Researcher: The target is an acylphosphatase from the Parcubacteria group, possibly just one domain of it.
Target sequence: MERMFFRVIGLVQGVFFRESARTVAKSLGITGFVRNDADGSVVITAEGNGEALQKLEEWCKKGTEWSRVDRVESRKDTATGEFTGFEIR
The binder is an antibody Fv, each chain numbered sequentially from its first residue.
Starting heavy and light chains: VH: EVQLVESGGGLMRPGGSLKLSCAASGFISGDSRESWVRQTPEKRLEWVAYILNRNGRTYYADTEKGRFTISRDNAKNTLYLQLSSLKIEDTAMYYCVRLDEDTPGKFYWGQGTSVTVSS VL: DIKMTQSPSSMYASLGERVTFTCKASQDIEFWLSWFQQRPGKSPKTLIYRADELADGVPSRFSGSGSGQDYSLTISSLEYEDMGVYFCLQFNKKLATFGGGTKLELK

Predicted structure:
């Protein structure tokens, strides 16, 4: 089990990014959460297998039909197993 | 309690204009998509237009482009649809529909306002 | 635009029967599918969102399933108040599109 942090930068708030990220994460068996950050970005903490996390990152680079994703910053973190599902915060 | 109340419908001749209103109450402030959806006499549902409240971006069905204008008055918490150059095929029940991002999946529907276009 | 095809267009069923409606999209809609119920004379009401998530206050006899282009709504045991028309909706693209509806009538 691996853990990743993503920061999604662009026009990404108020465009149903968080709900879409939850749907993708659920379909990939990923746990964690997504939230809007005060700087206008969307941030994700995600735990799952490496292939699933890579697919979630690839989706984040695409975003929703209403969003414009300028870039995705990512960081590998130590997995904790603390999450039972994927939440919108 | 959350509520959406449409008004402004009526009987019109082709080429006429109407402005529909949707007053919203009881919603928590947050990001939302606010829409007009119509139901034809044949009972087909069609998405007409919507607005994303955070950035004010508007989206229209291709067949409605240039004839209808969606807008919002934030102070009154009211959504509008300006119908212009009305056609007989615009005859429908017009619903206000709201989807909040922070309560995902919950579509709130108003009761509708009727528009009839006939010569 | 994404075309949504519902089947059947109408059906008759008895109280207590299990009924299933289908909705097929013209392309992959990635679980962006909702189901609505419209009782006679009423506005539509949300039953299911994101293909399989039950909306608040909706009885557990309703369930949704599917992926990609193919989705279904099931009522496990039909009740009298379930009469009406059922619509699916995709909202994976800027233009949301509805299916043509399925009218459910009691025998």
């Amino acid at each position: 089990m691996e853990r990743m942090f993503f920061r999604v930068i662009g026009l990404v708030q108020g465009v149903f990014f968080r709900e879409s990220a939850r749907t993708v994460a659920k379909s990939l068996g990923i746990t964690g959460f997504v939230r809007n950050d005060a700087d206008g970005s969307v941030v994700i903490t995600a735990e799952g297998n490496g292939e699933a996390l890579q697919k979630l990152e690839e989706w984040c680079k695409k975003g929703t039909e209403w969003s414009r994703v300028d870039r995705v910053e990512s960081r590998k973190d130590t997995a904790t197993g603390e999450f039972t599902g994927f939440e919108i915060r | 309690e959350v509520q959406l109340v449409e008004s402004g419908g009526g009987l019109m001749r082709p080429g006429g204009s109407l402005k529909l209103s949707c007053a919203a109450s009881g919603f928590i402030s947050g990001d939302s998509r606010e829409s007009w959806v119509r139901q034809t006499p044949e009972k087909r549902l069609e998405w007409v237009a919507y607005i994303l409240n955070r950035n004010g971006r508007t989206y229209y069905a291709d067949t409605e482009k240039g004839r209808f204008t969606i807008s919002r008055d934030n102070a009154k918490n009211t959504l509008y649809l300006q119908l212009s150059s009305l056609k007989i095929e615009d005859t429908a029940m017009y619903y206000c529909v709201r989807l909040d991002e922070d309560t995902p999946g919950k579509f709130y529907w108003g009761q509708g306002t009727s528009v009839t276009v006939s010569s | 635009d994404i075309k949504m095809t519902q089947s059947p267009s109408s059906m008759y069923a008895s109280l207590g029967e299990r009924v299933t409606f289908t909705c097929k999209a013209s392309q992959d809609i990635e679980f962006w599918l909702s189901w609505f119920q419209q009782r006679p004379g009423k506005s539509p009401k949300t039953l299911i969102y994101r293909a399989d998530e039950l909306a608040d206050g909706v009885p557990s006899r309703f369930s949704g399933s599917g992926s990609g282009q193919d989705y279904s709504l099931t009522i496990s045991s039909l009740e009298y108040e379930d009469m009406g028309v059922y619509f699916c909706l995709q909202f994976n693209k800027k233009l949301a599109t509805f299916g043509g509806g399925t009218k459910l009538e009691l025998k």
Structures and binding outcomes alike are computed from modelled complexes, not measured. Take heavy L99M, in the third heavy loop, where L99 rests against the target's F16. Is this variant predicted to bind more or less avidly than the starting design?

Modeller: More avidly, by prediction, so heavy M99 is carried forward. It still rests against target F16. Methionine is also greasy but more flexible, which may suit that ring. Nearby, heavy L52 now reaches F16 too.

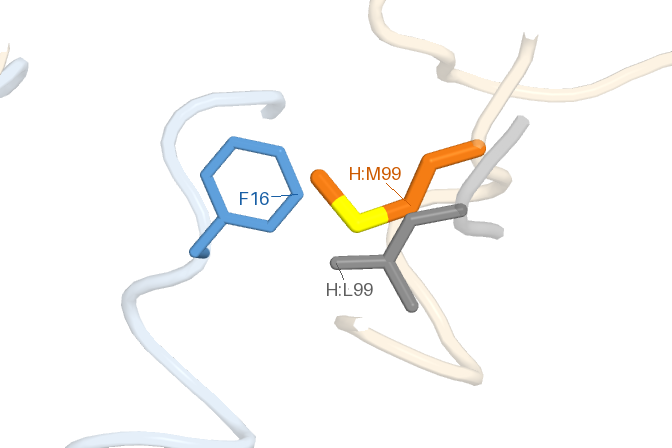
Heavy L99M beside target F16, with the old side chain in gray, the new one in orange and the target in blue. Only one of the repeated predictions is pictured each time, with dashes for its possible hydrogen bonds; only those that persist from model to model count as bonds in the text.

Researcher: Next, heavy Y50G + Y59W + D102G. Y50 hydrogen-bonds to the target's W66, Y59 lies against W66, and D102 forms a salt bridge with the target's R18. Would this hurt how the binder sticks?

Modeller: Yes, it's predicted to hurt, and badly; the edits are dropped. The model finds no settled placement, so there are no new contacts to read. Glycine offers neither a ring at 50 nor a charge at 102, a likely cost, but the three edits can't be separated.

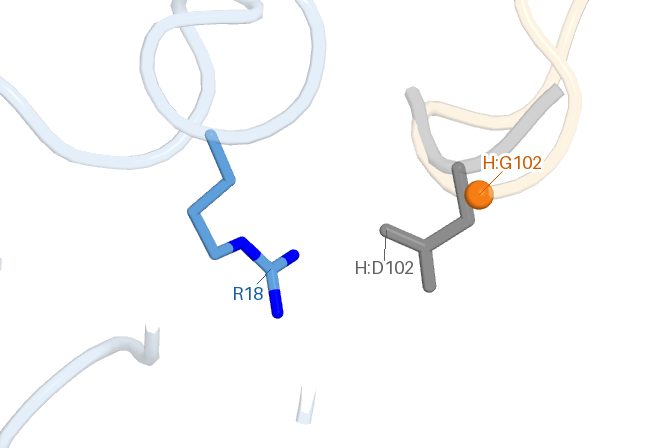
Heavy D102G near target R18.

Researcher: Now heavy Y50W + heavy E101H + light W32Y. Y50 bonds to target W66. E101, in the third heavy loop, pairs with target R18 and hydrogen-bonds to the backbone of G14, V15 and F16. Light W32 sits against target S20. Does this variant hold on more tightly?

Modeller: Seemingly not; its predicted grip loosens severely, and the best design so far stays as it was. Again the binder has no reliable position on the target. Losing the negative charge of E101 opposite R18 is a plausible contributor, though the round can't isolate it.

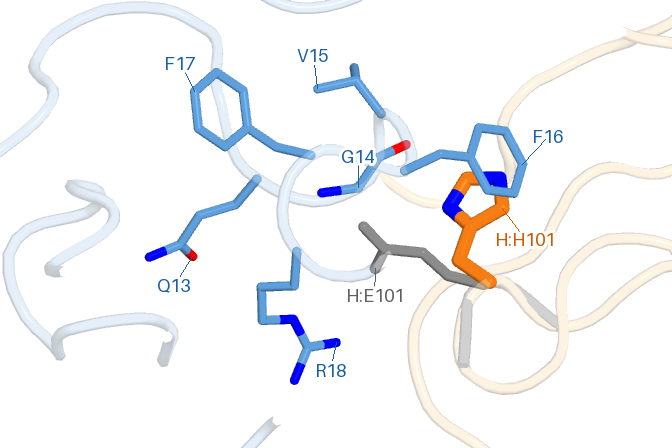
Heavy E101H, laid onto the earlier design's pose, with target Q13, G14, V15, F16, F17 and R18.

Researcher: A single edit, heavy L52N, in the second heavy loop. L52 lies against target F16 and W66. Should this be considered a downgrade from the best design so far?

Modeller: Yes, a large downgrade by prediction, and it is not kept. The modelled complex loses its defined arrangement. The likely reason is polarity: asparagine's amide is a poor match for two aromatic side chains.

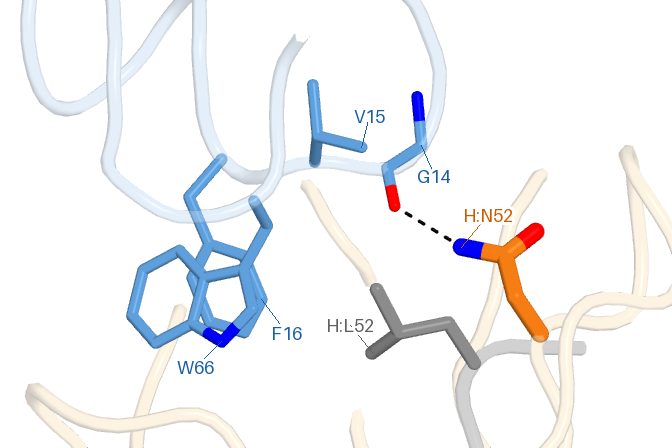
Heavy L52N with target G14, V15, F16 and W66.

Researcher: Heavy R54F, in the same loop. R54 hydrogen-bonds to target Q13 and lies along Q13 and G14. Is the variant worth pursuing for binding?

Modeller: No, it's predicted to bind far worse, so R54 stays. No dependable pose emerges. Phenylalanine's side chain can't hydrogen-bond to Q13, which probably matters here.

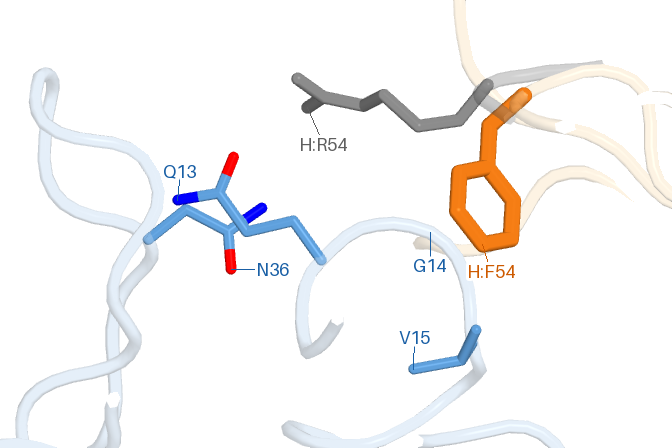
Heavy R54F with target Q13, G14, V15 and N36.

Researcher: Then heavy D31Y + heavy L52A + light F91D. D31, in the first heavy loop, touches target G14; L52 covers F16 and W66; light F91 only grazes W66. More or less avid than the best design so far?

Modeller: Much less avid, according to the prediction, and nothing is carried forward. The binder's placement is uncertain once more. Alanine at 52 is small and would cover less of F16 and W66, but the blame can't be divided among the three.

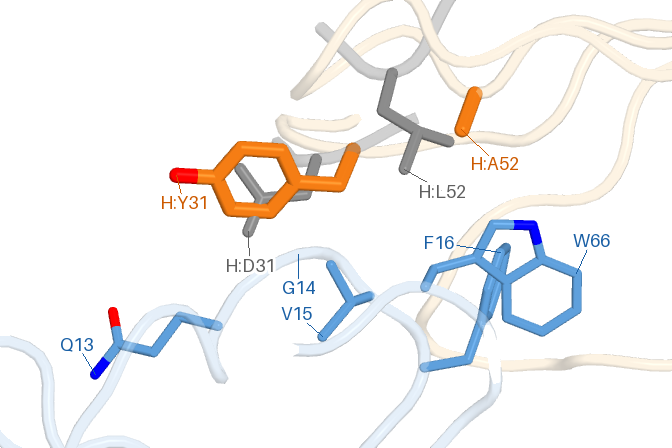
Heavy L52A and D31Y with target Q13, G14, V15, F16 and W66.

Researcher: Back to that position alone: heavy L52F, with L52 still against target F16 and W66. Would it hurt?

Modeller: No, it should help, on the model's estimate, and F52 joins the best design so far. It touches V15 as well as F16 and W66, and heavy R57 gains a hydrogen bond to W66's backbone. A larger, aromatic side chain probably covers this greasy patch better.

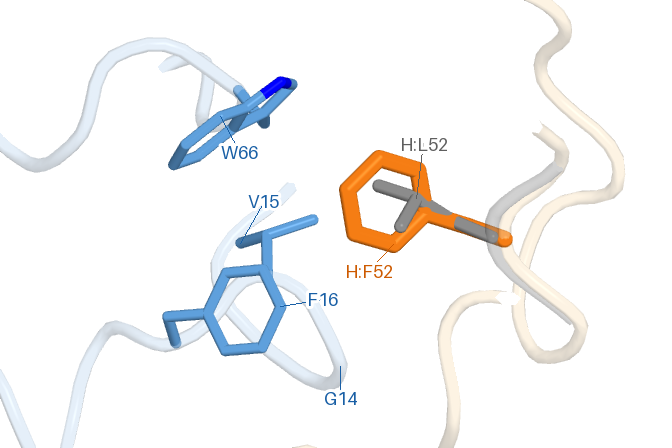
Heavy L52F with target G14, V15, F16 and W66.

Researcher: Three light-chain edits: I29V + F31Y + N92K. I29 and F31, in the first loop, have no steady target contact; N92, in the third, lightly grazes target E65 and W66. Is the hold tighter?

Modeller: Seemingly yes, by prediction, and all three are carried forward. Y31 now meets target T23, K92 still only grazes E65 and W66, and V29 stays clear of the target. Tyrosine's added hydroxyl may suit the polar surroundings of T23, but the gain belongs to the group.

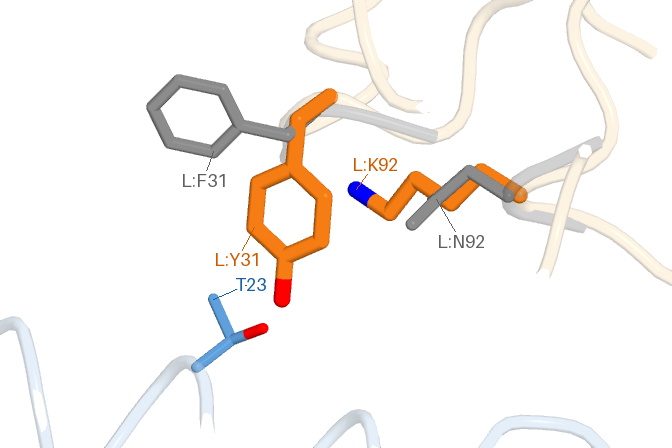
Light N92K and F31Y with target T23.

Researcher: Heavy G30E + heavy E34M + light F91M. The two heavy residues, both in the first loop, have no steady target contact, and F91 grazes target W66. A downgrade?

Modeller: Yes, a steep one as predicted, so none is kept. Yet the contacts don't explain it: M91 lightly meets F16 and W66, and heavy D31 even gains a salt bridge with target R18 while losing its touch on G14. The cause stays open.

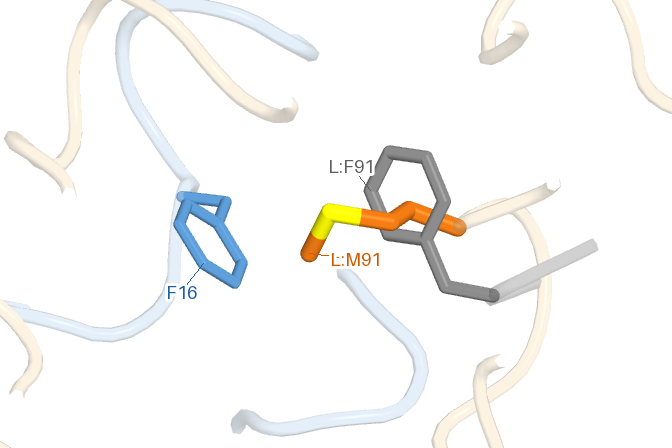
Light F91M with target F16.

Researcher: Heavy R33L, in the first heavy loop. R33 lies against target F16. Worth pursuing for binding?

Modeller: Not for binding; it's predicted to be about unchanged, and R33 stays. L33 keeps the contact with F16, and light F91 now sits more firmly against F16 and W66. Leucine's greasy side chain can plausibly stand in for arginine beside a phenylalanine.

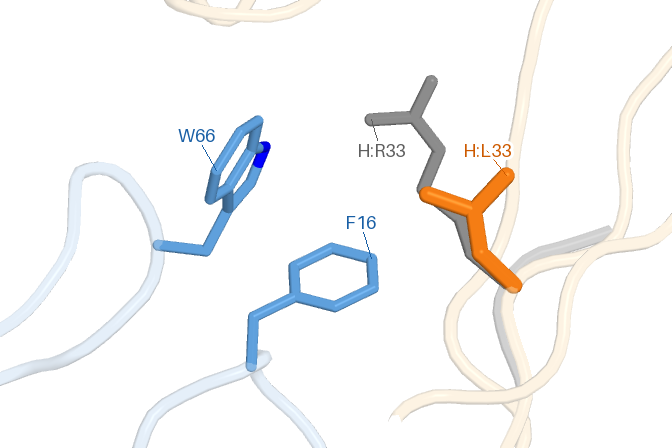
Heavy R33L with target F16 and W66.

Researcher: Heavy D31E keeps the charge but adds length. D31 touches target G14. More or less avid?

Modeller: Less avid, the prediction says, and D31 is retained. E31 makes only loose contact with G14, R18 and N36. The extra length may fit poorly here, since the charge itself is unchanged.

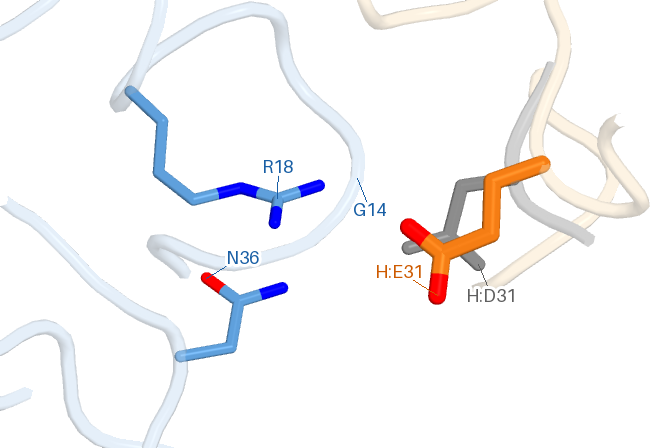
Heavy D31E with target G14, R18 and N36.

Researcher: Heavy K106R + F107D, late in the third heavy loop. Neither old residue has a steady target contact. Would the pair hurt?

Modeller: Likely no real effect, in the model's view, and neither edit is adopted. Both new residues also stay off the target. Elsewhere, D31 gains a salt bridge with R18 and a hydrogen bond to N36, while M99 loses F16 and E101 leaves G14; these shifts may offset one another.

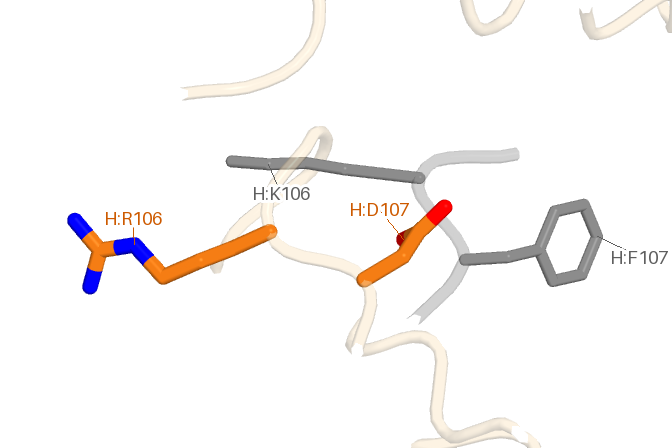
Heavy K106R and F107D, with the old binder laid onto the new pose and no target residue close enough to be drawn.

Researcher: Heavy F52L puts the starting residue back. F52 covers target V15, F16 and W66. Does the hold tighten?

Modeller: Seemingly not; the predicted grip loosens, and F52 stays. L52 keeps only W66, and light Y31 lets go of T23. Leucine's smaller, non-aromatic side chain probably covers less, in line with the earlier L52F round.

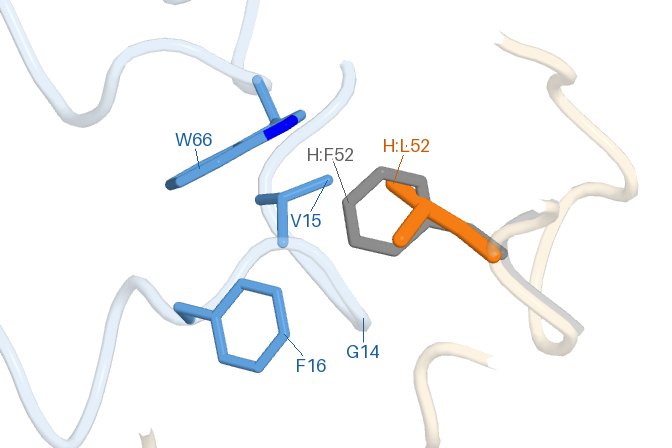
Heavy F52L with target G14, V15, F16 and W66.

Researcher: Heavy F107D returns, now with light A51I in the second light loop. Neither F107 nor A51 steadily touches the target. A downgrade?

Modeller: No, an upgrade by prediction, and both edits are carried forward. D107 and I51 still make no steady contact. D31 again gains R18 and N36, and E101 swaps the backbones of G14 and V15 for that of F17. Similar shifts came with F107D + K106R without a gain, so the contacts don't settle the cause.

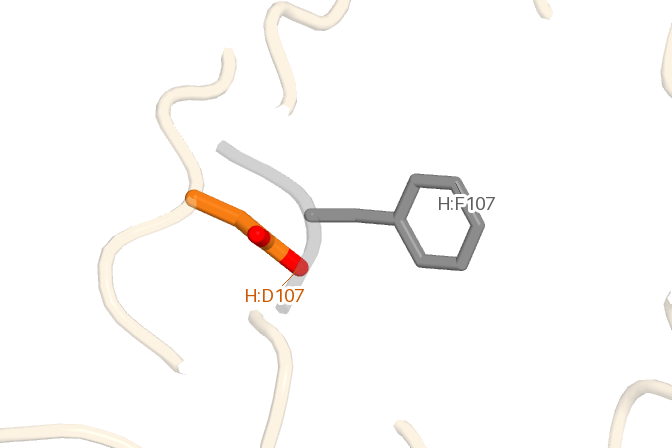
Heavy F107D, with the old binder laid onto the new pose and no target residue close enough to be drawn.

Researcher: Heavy Y50L + D102I. Y50 hydrogen-bonds to target W66 and lies against it; D102 has its salt bridge with target R18. Worth pursuing?

Modeller: No, it's predicted to bind far worse, and both old residues stay. L50 has no steady contact, and I102 only skims R18. Leucine can't hydrogen-bond through its side chain and isoleucine has no charge, so both losses may count, in unknown shares.

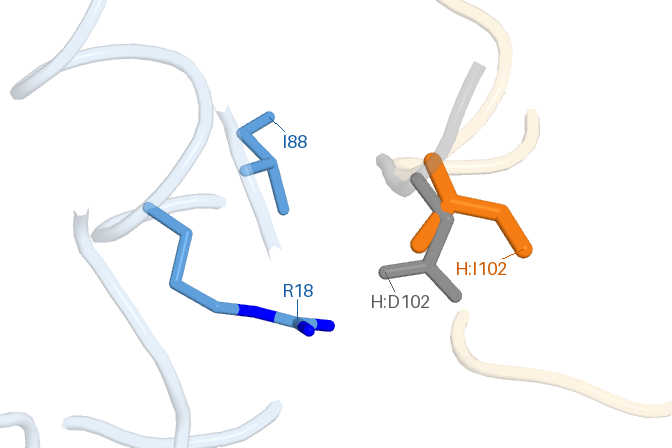
Heavy D102I with target R18 and I88.

Researcher: Heavy R33Q, with R33 still against target F16. More or less avid?

Modeller: Less avid, by prediction, so R33 remains. Q33 still touches F16, but heavy E101 loses E19 and light Y31 loses S27. Glutamine lacks both arginine's charge and leucine's greasy character, which may be why it fares worse than either.

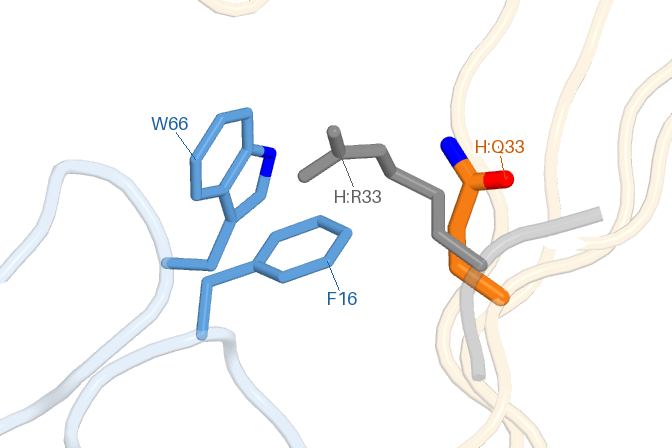
Heavy R33Q with target F16 and W66.

Researcher: That was the last edit. Which design stands?

Modeller: The one from the F107D + A51I round. It differs from the start by heavy L52F + L99M + F107D and light I29V + F31Y + A51I + N92K, and is predicted to bind far better than the start.
Final heavy and light chains: VH: EVQLVESGGGLMRPGGSLKLSCAASGFISGDSRESWVRQTPEKRLEWVAYIFNRNGRTYYADTEKGRFTISRDNAKNTLYLQLSSLKIEDTAMYYCVRMDEDTPGKDYWGQGTSVTVSS VL: DIKMTQSPSSMYASLGERVTFTCKASQDVEYWLSWFQQRPGKSPKTLIYRIDELADGVPSRFSGSGSGQDYSLTISSLEYEDMGVYFCLQFKKKLATFGGGTKLELK

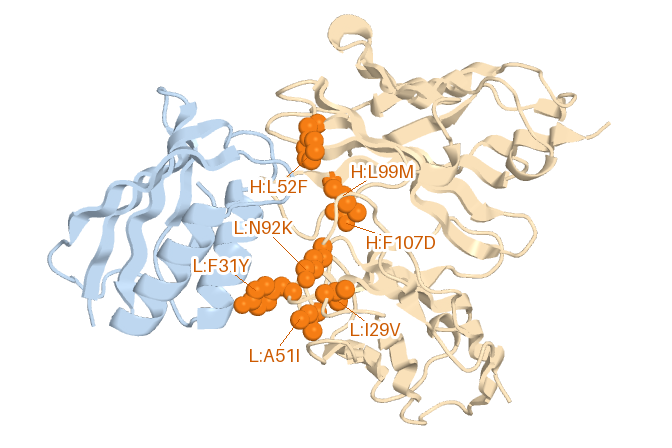
The whole final complex, with the target in pale blue, the binder in pale orange and the side chains changed from the start as orange spheres.

Researcher: What does this target want from a binder?

Modeller: The predictions favor a broad aromatic side chain at heavy 52, over target V15, F16 and W66. Leucine is weaker there and asparagine far worse. Heavy 54 favors arginine, which reaches Q13 and G14; phenylalanine fails badly in the model. Heavy 99 favors methionine over leucine against F16. Heavy 33 accepts arginine or leucine, but not glutamine.

Around R18, negative charge looks valuable. Aspartate is favored over glutamate at heavy 31, while E101 and D102 appear important but were changed only alongside other residues. The same doubt covers heavy Y50, which meets W66, and light Y31, which meets T23 and S27. Light R50 and E53 pair with E19 and with R22 and K26, but were never varied.

So avoid small or polar side chains at heavy 52, and be wary of removing the charges facing R18. Contacts alone aren't a full guide either: some predicted changes came without a contact that explains them.